Student: The target is a eukaryotic ACB domain-containing protein, with the sequence: MSLAENFEAAAAEVKTFTTKPTNEDLLALYGLYKQAKEGDNTTGKPWAVQVEASAKWNAWDSNKGITKEAAMEKYIALVADLKKKYM

The starting nanobody, numbered sequentially along its chain, is: EVQLVESGGGLVQPGGSLRLSCTASGMKLGIYAMGWYRQAPGNQRELAATITYQGDTDYADSVKGRFTISRDKNTVYLQMNSLKPEDTAVYYCHLAQGFIGERPTEYWGQGTQVTVSS

Predicted starting complex, target first:
């Protein structure tokens, strides 16, 4: 299967986790997913009082410079690790 | 139970400085923002400064360049320089504690008075 197909399969697996991941793991998944789908973050930074939006923005922005393909590979690897914790 | 305790207010001349502190107890690990709102008599409470657990900061335009917010563990500090009479207000420590996918919970301190007068 292609890298993109494996990436989408990994994203589907996250939806099947039987326990809720920690905020840290959710943010790591979110940041890599956004980098893989959209590339570098070019959006404006939200106000700090918007706690969730600010955390998500930072998680995505922390992957700036990584190619979409590299982000897909990192995402697949992260999901494989998280399955051990949440399945 | 989360509790916020402020200190450091007082009376100061224009051009002077004060440092406020706020310690949060009972916080859960996670994502949060802490900061300071202020309320002058007859006015609505307004944001002065905020800092996130990751160290991101935001300031009201009226205090930019004069106030600096910082954090050390569960304590936040507001360094207020070049104080003006219009900075006179009760300053309230504020915590917004969040979890991904949930609405944040907000907590408020009892407030500390800052008076700038000549």

Both the structures and the binding outcomes here are computer predictions, not measurements.

What do the swaps D56L and G98I do to the nanobody?

Tutor: Predicted affinity falls sharply. The binder's Asp56, in CDR2, forms a salt bridge with target Lys45 and a hydrogen bond with target Asn58, and leucine can make neither. Gly98, in CDR3, only grazes target Asn23, and isoleucine adds bulk there. The variant has no reliable modelled placement, so either swap could be responsible.

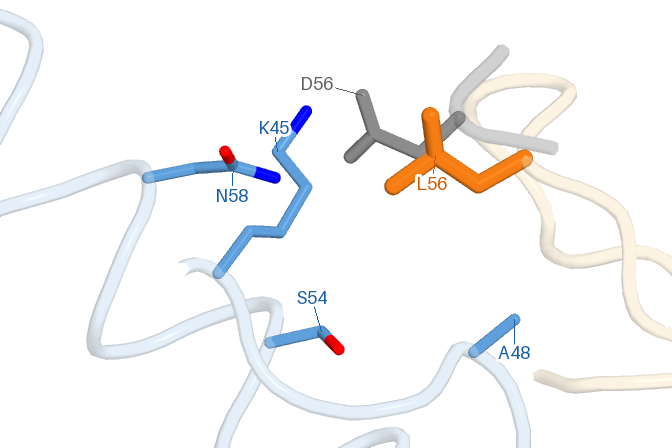
D56L near target Lys45, Ser54 and Asn58, with the old side chain gray, the new one orange and target residues blue. In every panel, a dashed line is a polar contact in that particular model; the discussion ignores those that don't recur across predictions.

Student: What about A96F with E102W, both in CDR3?

Tutor: That pair is predicted to bind far worse, and the model cannot settle on a complex. Tryptophan gives up the salt bridge from binder Glu102 to target Lys20. Phenylalanine may also be too large for the place of Ala96, which just brushes target Val51.

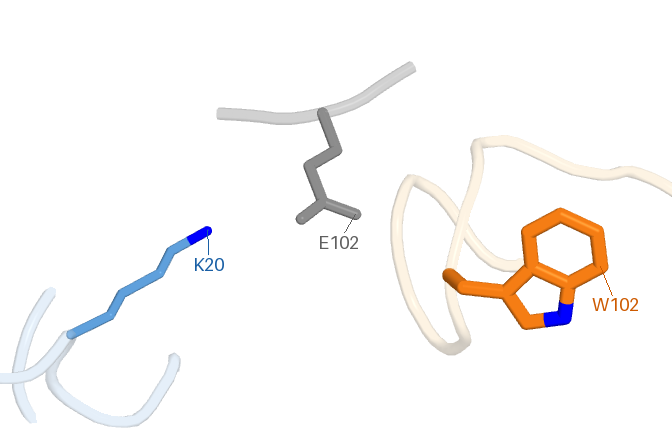
E102W beside target Lys20, with the variant laid onto the earlier design's pose.

Student: And L29I together with D56F?

Tutor: It ranks far lower, with no dependable binding geometry. The binder's Leu29, in CDR1, has no consistent contact with the target, though it could help shape its loop. Losing Asp56's charge beside target Lys45 is the more obvious suspect.

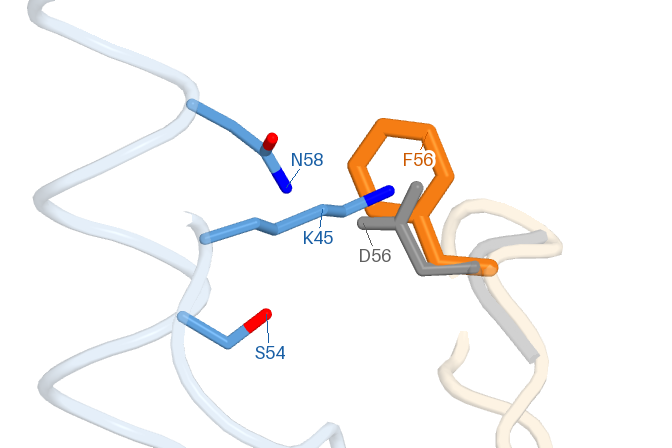
D56F among target Lys45, Ser54 and Asn58.

Student: How does the design fare with F99W and P104L in CDR3?

Tutor: Predicted affinity rises, making this the current lead. Binder Phe99 rests against target Asn23 alone. Tryptophan's larger ring also reaches Lys20 and Thr22, and it hydrogen-bonds to the backbone of target Pro21, plausibly through the ring NH that phenylalanine lacks. Leu104 lightly touches target Val51, where proline had no lasting contact, and binder Ala33, Thr52 and Tyr53 now meet that valine too. Trp99 shows the greater change in contacts, but this step cannot divide the credit.

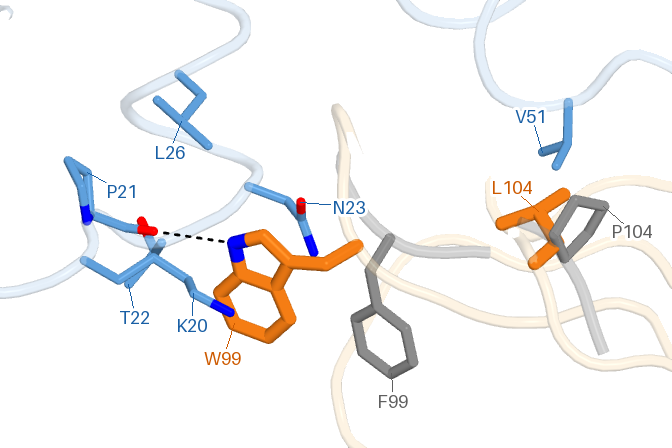
F99W and P104L with target Lys20, Pro21, Thr22, Asn23 and Val51.

Student: What if the current lead takes Y32K in CDR1?

Tutor: The swap is predicted to be severely damaging. Binder Tyr32 only skims target Val51, yet with lysine no credible complex emerges. So light a contact hardly explains the result; perhaps the ring supports the binder's own loops.

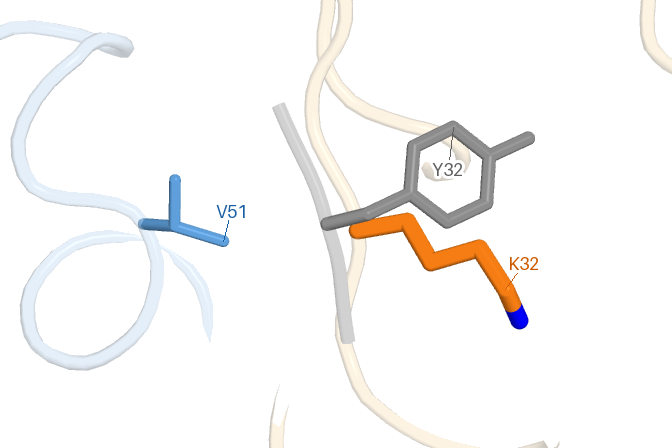
Y32K next to target Val51.

Student: What comes of T52N in CDR2?

Tutor: It is computed to be favorable and joins the current lead. Binder Thr52 lies against target Ala48 and Val51. Asparagine stays against Ala48 and adds hydrogen bonds to that residue's backbone and to target Ser54, suggesting that its amide reaches polar partners threonine misses. Binder Leu104 also settles onto Val51. The gain comes even though binder Ala33 leaves Val51, Asp58 loses its close fit against Ala48, and Trp99 drops its bond to target Pro21.

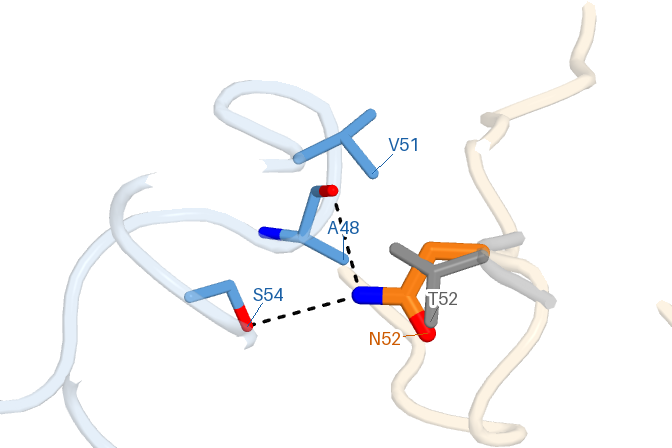
T52N with target Ala48, Val51 and Ser54.

Student: Suppose we add T57F and G101P.

Tutor: The design then ranks much lower, and its placement becomes uncertain. Binder Gly101, in CDR3, hydrogen-bonds through its backbone to target Glu52. Proline has no backbone NH to donate and restricts the loop's shape, a likely cost. Thr57, in CDR2, makes only glancing contact with target Ala48, but a bulky ring there may contribute as well.

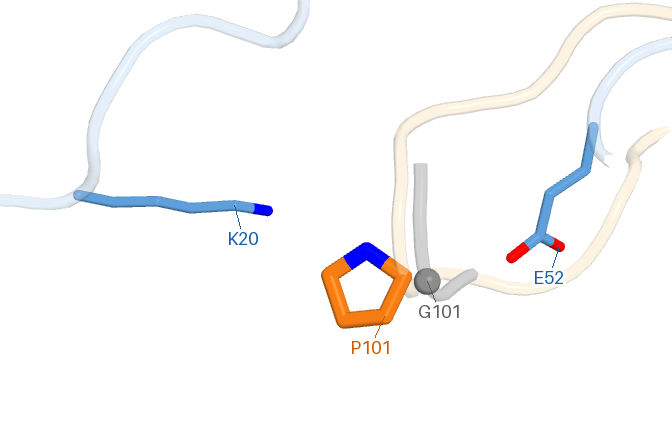
G101P near target Lys20 and Glu52.

Student: What about removing hydroxyls from CDR2, with Y53F and Y59F?

Tutor: This version is predicted to bind better, and both swaps carry into the current lead. Like the tyrosines before them, binder Phe53 sits against target Val51 and Ala55, and Phe59 just grazes target Trp47. Trp99 regains its bond to the target's Pro21 backbone. A plain ring may suit the nonpolar valine and alanine, but the largely unchanged contacts don't show which swap helps.

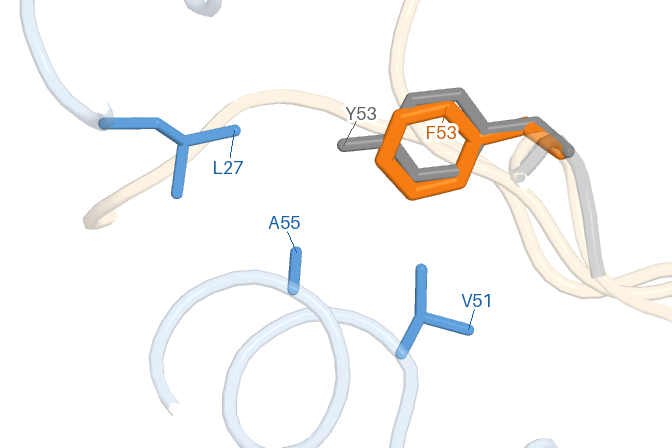
Y53F with target Leu27, Val51 and Ala55.

Student: And replacing the CDR2 aspartates, with D56T and D58G?

Tutor: Predicted affinity drops steeply, and no trustworthy complex remains. In the current lead, binder Asp56 pairs with target Lys45 and hydrogen-bonds to target Ser54 and Asn58. Binder Asp58 leans on target Trp47 and bonds to the Ala48 backbone. Threonine is uncharged and glycine has no side chain, so much of this polar network is probably lost.

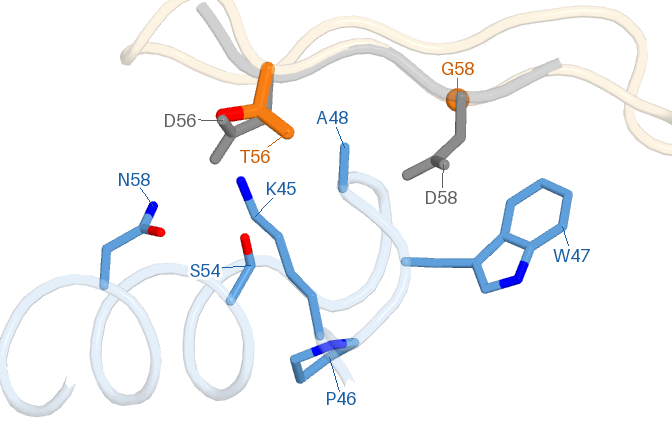
D56T and D58G near target Lys45, Trp47, Ala48, Ser54 and Asn58, with the variant laid onto the earlier design's pose.

Student: How do N52R and F59Y turn out?

Tutor: Together they are computed to be highly unfavorable, with no well-defined docking. Arginine is probably too long for the spot where binder Asn52 bridges target Ala48 and Ser54. Tyr59 was present in earlier leads that docked well, which points toward the arginine without isolating it.

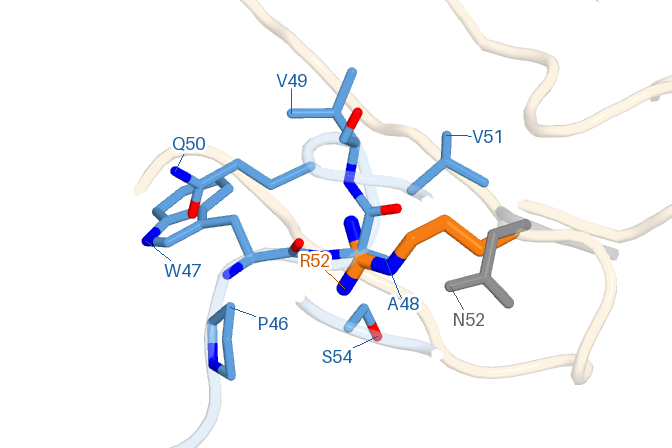
N52R near target Ala48, Val51 and Ser54, with the variant laid onto the earlier design's pose.

Student: What happens with F53Y and D58E?

Tutor: The design is predicted to bind much worse. Binder Tyr53 keeps the contacts with target Val51 and Ala55. Glu58 still touches target Trp47 but misses aspartate's bond to the Ala48 backbone. Binder Asn52 also loses its snug contact with Ala48, and Trp99 its bond to target Pro21. The longer acid may unsettle the fit, though the restored hydroxyl could share the cost.

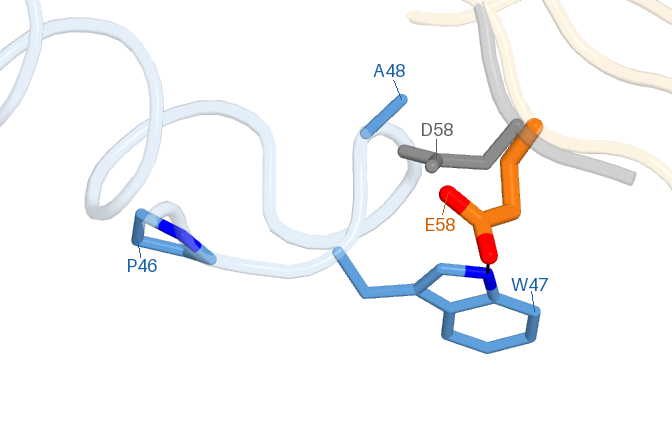
D58E beside target Pro46, Trp47 and Ala48.

Student: What does I31N do on its own in CDR1?

Tutor: It ranks far below the current lead. Binder Ile31 nestles against target Asn23, Val51 and Glu52. Asparagine keeps Asn23 and Val51 but loses Glu52 and gains no hydrogen bond, while Trp99's bond to target Pro21 disappears. The site seems to prefer a hydrophobic side chain to an amide left without a partner on the target.

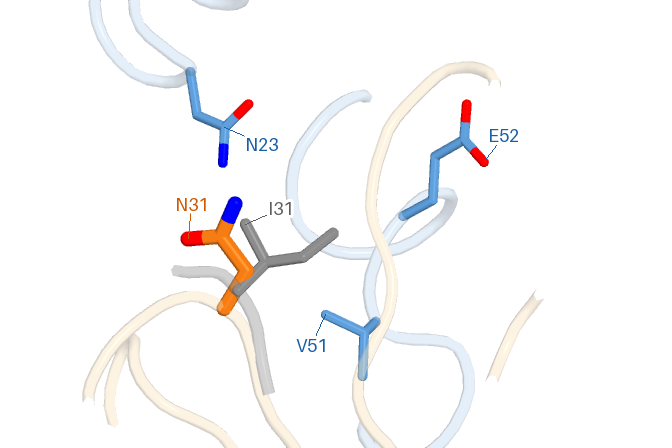
I31N among target Asn23, Val51 and Glu52.

Student: And methionine at binder position 32, Y32M?

Tutor: Predicted affinity falls a long way. Met32 makes fuller contact with target Val51 than tyrosine does. Binder Phe53, Asp58 and Gly98 also gain contacts, with target Leu27, Ala48 and Asn23 respectively. However, neighboring Ile31 loses its hold on Asn23, Val51 and Glu52. Taken with the lysine result, this suggests that Tyr32 keeps CDR1 in a shape that presents Ile31 to the target.

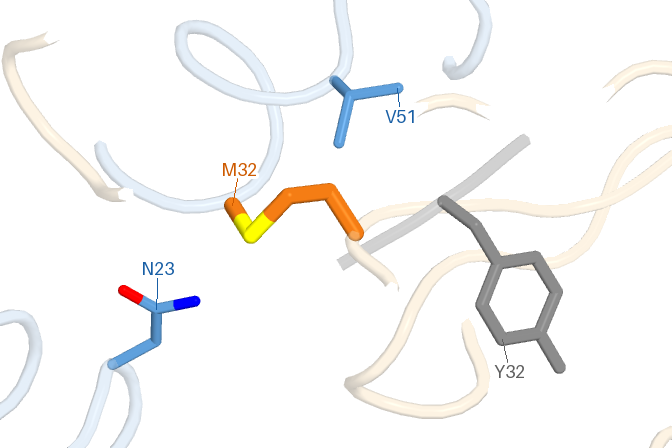
Y32M near target Asn23 and Val51.

Student: What about A33P with F59L?

Tutor: That combination is predicted to be very damaging, leaving the binder without a convincing position. Its Ala33, in CDR1, fits against target Val49, and proline could distort the backbone there. Leucine replaces the Phe59 ring at the edge of target Trp47. Their effects can't be separated.

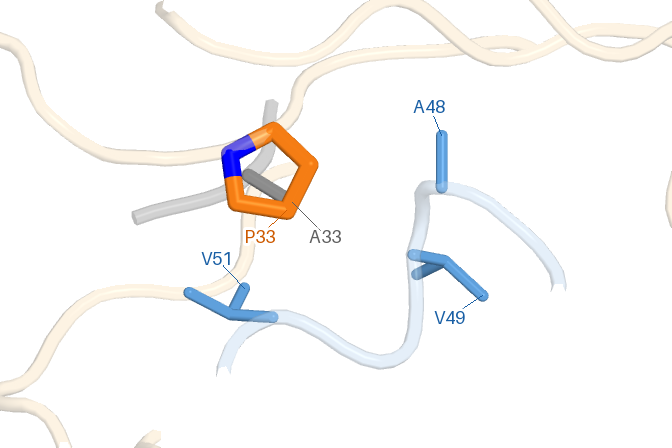
A33P with target Ala48, Val49 and Val51.

Student: How does D58T do alone?

Tutor: It is computed to be strongly unfavorable. Binder Thr58 retains both the contact with target Trp47 and the bond to the Ala48 backbone, so the contacts don't explain the drop. Aspartate's particular combination of shape and charge may matter.

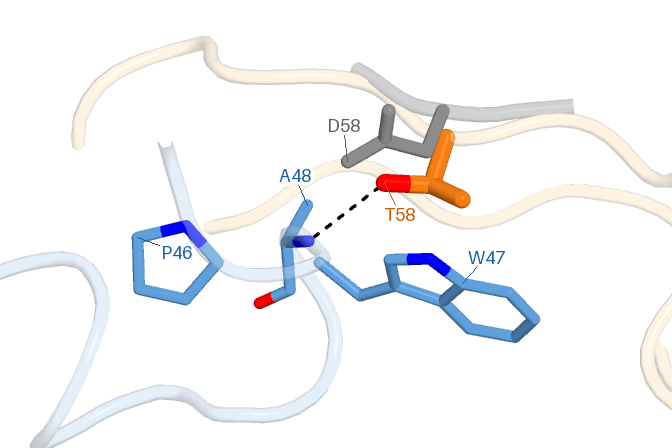
D58T beside target Pro46, Trp47 and Ala48.

Student: And D56F paired with I100A?

Tutor: This ranks much lower, and the model finds no reliable arrangement. Phenylalanine cannot reproduce binder Asp56's bonds to target Lys45, Ser54 and Asn58. In CDR3, Ile100 fills the space among target Asn23, Leu26, Leu27 and Glu52, and its backbone bonds to Asn23. Alanine could keep that bond but would leave much of the space empty. Either loss could be costly.

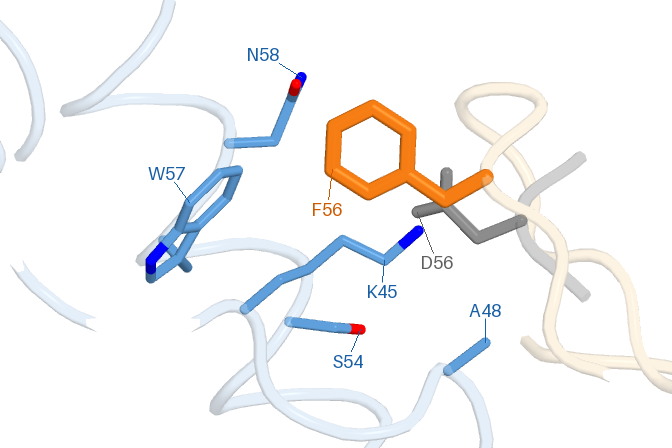
D56F near target Lys45, Ser54 and Asn58.

Student: What is the effect of Q54L and G101Q?

Tutor: Predicted affinity falls, though less than in the previous step. Binder Gln54, in CDR2, touches target Ala55 and hydrogen-bonds to Asn58. Leucine lies against target Ser54 and Asn58 but cannot form that bond. Gln101 preserves glycine's backbone bond to target Glu52. Elsewhere, binder Asp56 gains contact with Lys45 and Gly98 with Asn23, but Asn52 loses its bond to Ser54, Ile31 leaves Glu52, and framework Leu47 leaves target Trp47. Weaker polar bonding around CDR2 is a plausible cause, though neither swap is isolated.

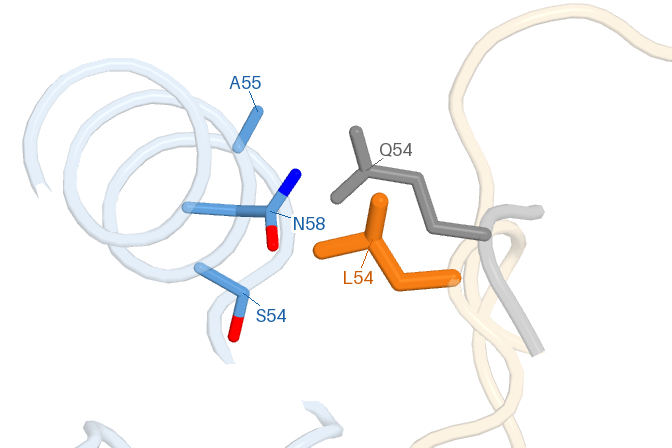
Q54L with target Ser54, Ala55 and Asn58.

Student: What about D58E together with W99F?

Tutor: The pair is predicted to bind worse. This time binder Glu58 stays on target Trp47 and bonds to the backbones of Ala48 and Val49, so glutamate can reach them. Yet binder Asn52 loses its close contact with Ala48 and its bond to Ser54, and Leu47 parts from Trp47. Phe99 merely brushes target Lys20, Asn23 and Glu52, whereas tryptophan covers Lys20, Thr22 and Asn23 and bonds to Pro21 and Asn23. That fits a preference for tryptophan, though both Glu58 variants also disturb Asn52.

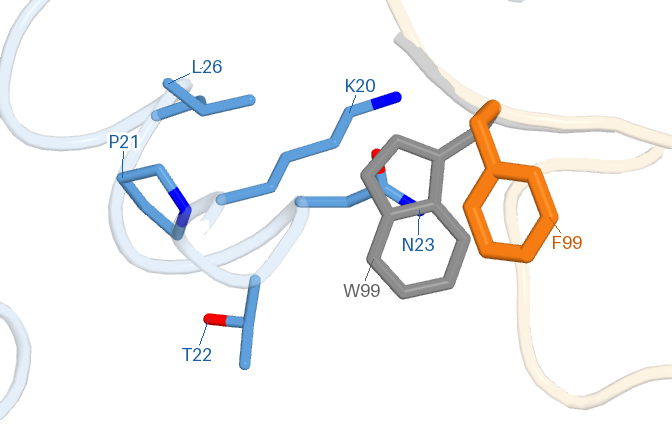
W99F near target Lys20, Pro21, Thr22 and Asn23.

Student: Which design comes out best overall?

Tutor: The current lead, carrying T52N, Y53F, Y59F, F99W and P104L. It is predicted to bind far better than the start, and its modelled interface is confident. Its sequence is: EVQLVESGGGLVQPGGSLRLSCTASGMKLGIYAMGWYRQAPGNQRELAATINFQGDTDFADSVKGRFTISRDKNTVYLQMNSLKPEDTAVYYCHLAQGWIGERLTEYWGQGTQVTVSS

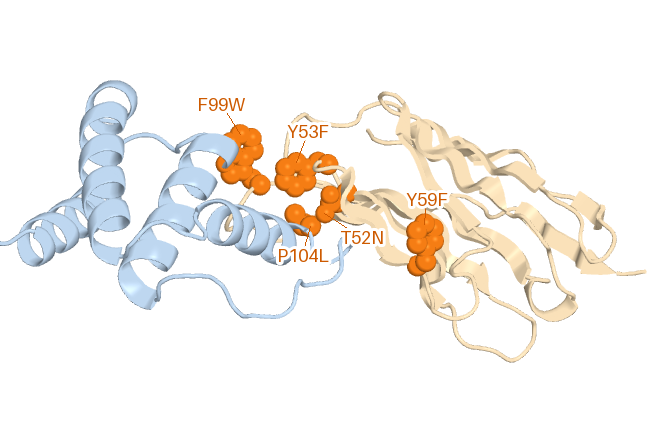
The whole final complex, with the target pale blue, the binder pale orange and side chains that differ from the start as orange spheres.

Student: So what does this target want from a binder?

Tutor: Around target Lys45, Ala48, Ser54 and Asn58, the predictions favor a polar CDR2: asparagine at binder position 52, glutamine at 54, and aspartates at 56 and 58. Single swaps support Asn52 and Asp58, while the case for Gln54 and Asp56 rests on contacts and paired swaps.

Over target Trp47, Val49, Val51 and Ala55, they favor nonpolar cover from binder Ile31, Ala33, Leu47, Phe53 and Leu104, with Tyr32 kept as a probable loop support.

In CDR3, they favor a large ring that can hydrogen-bond, Trp99, along the target's Lys20 to Asn23 stretch. Beside it, binder Ile100 supplies hydrophobic bulk against target Leu26 and Leu27, position 101 offers a free backbone NH to Glu52, and Glu102 answers Lys20.

The predictions argue against trading those acids for hydrophobic side chains, putting proline at binder position 33 or 101, or placing a long charged residue at 52, though these changes all came in pairs. They also disfavor asparagine at 31, lysine or methionine at 32, and threonine at 58, even where much of the contact with the target survives.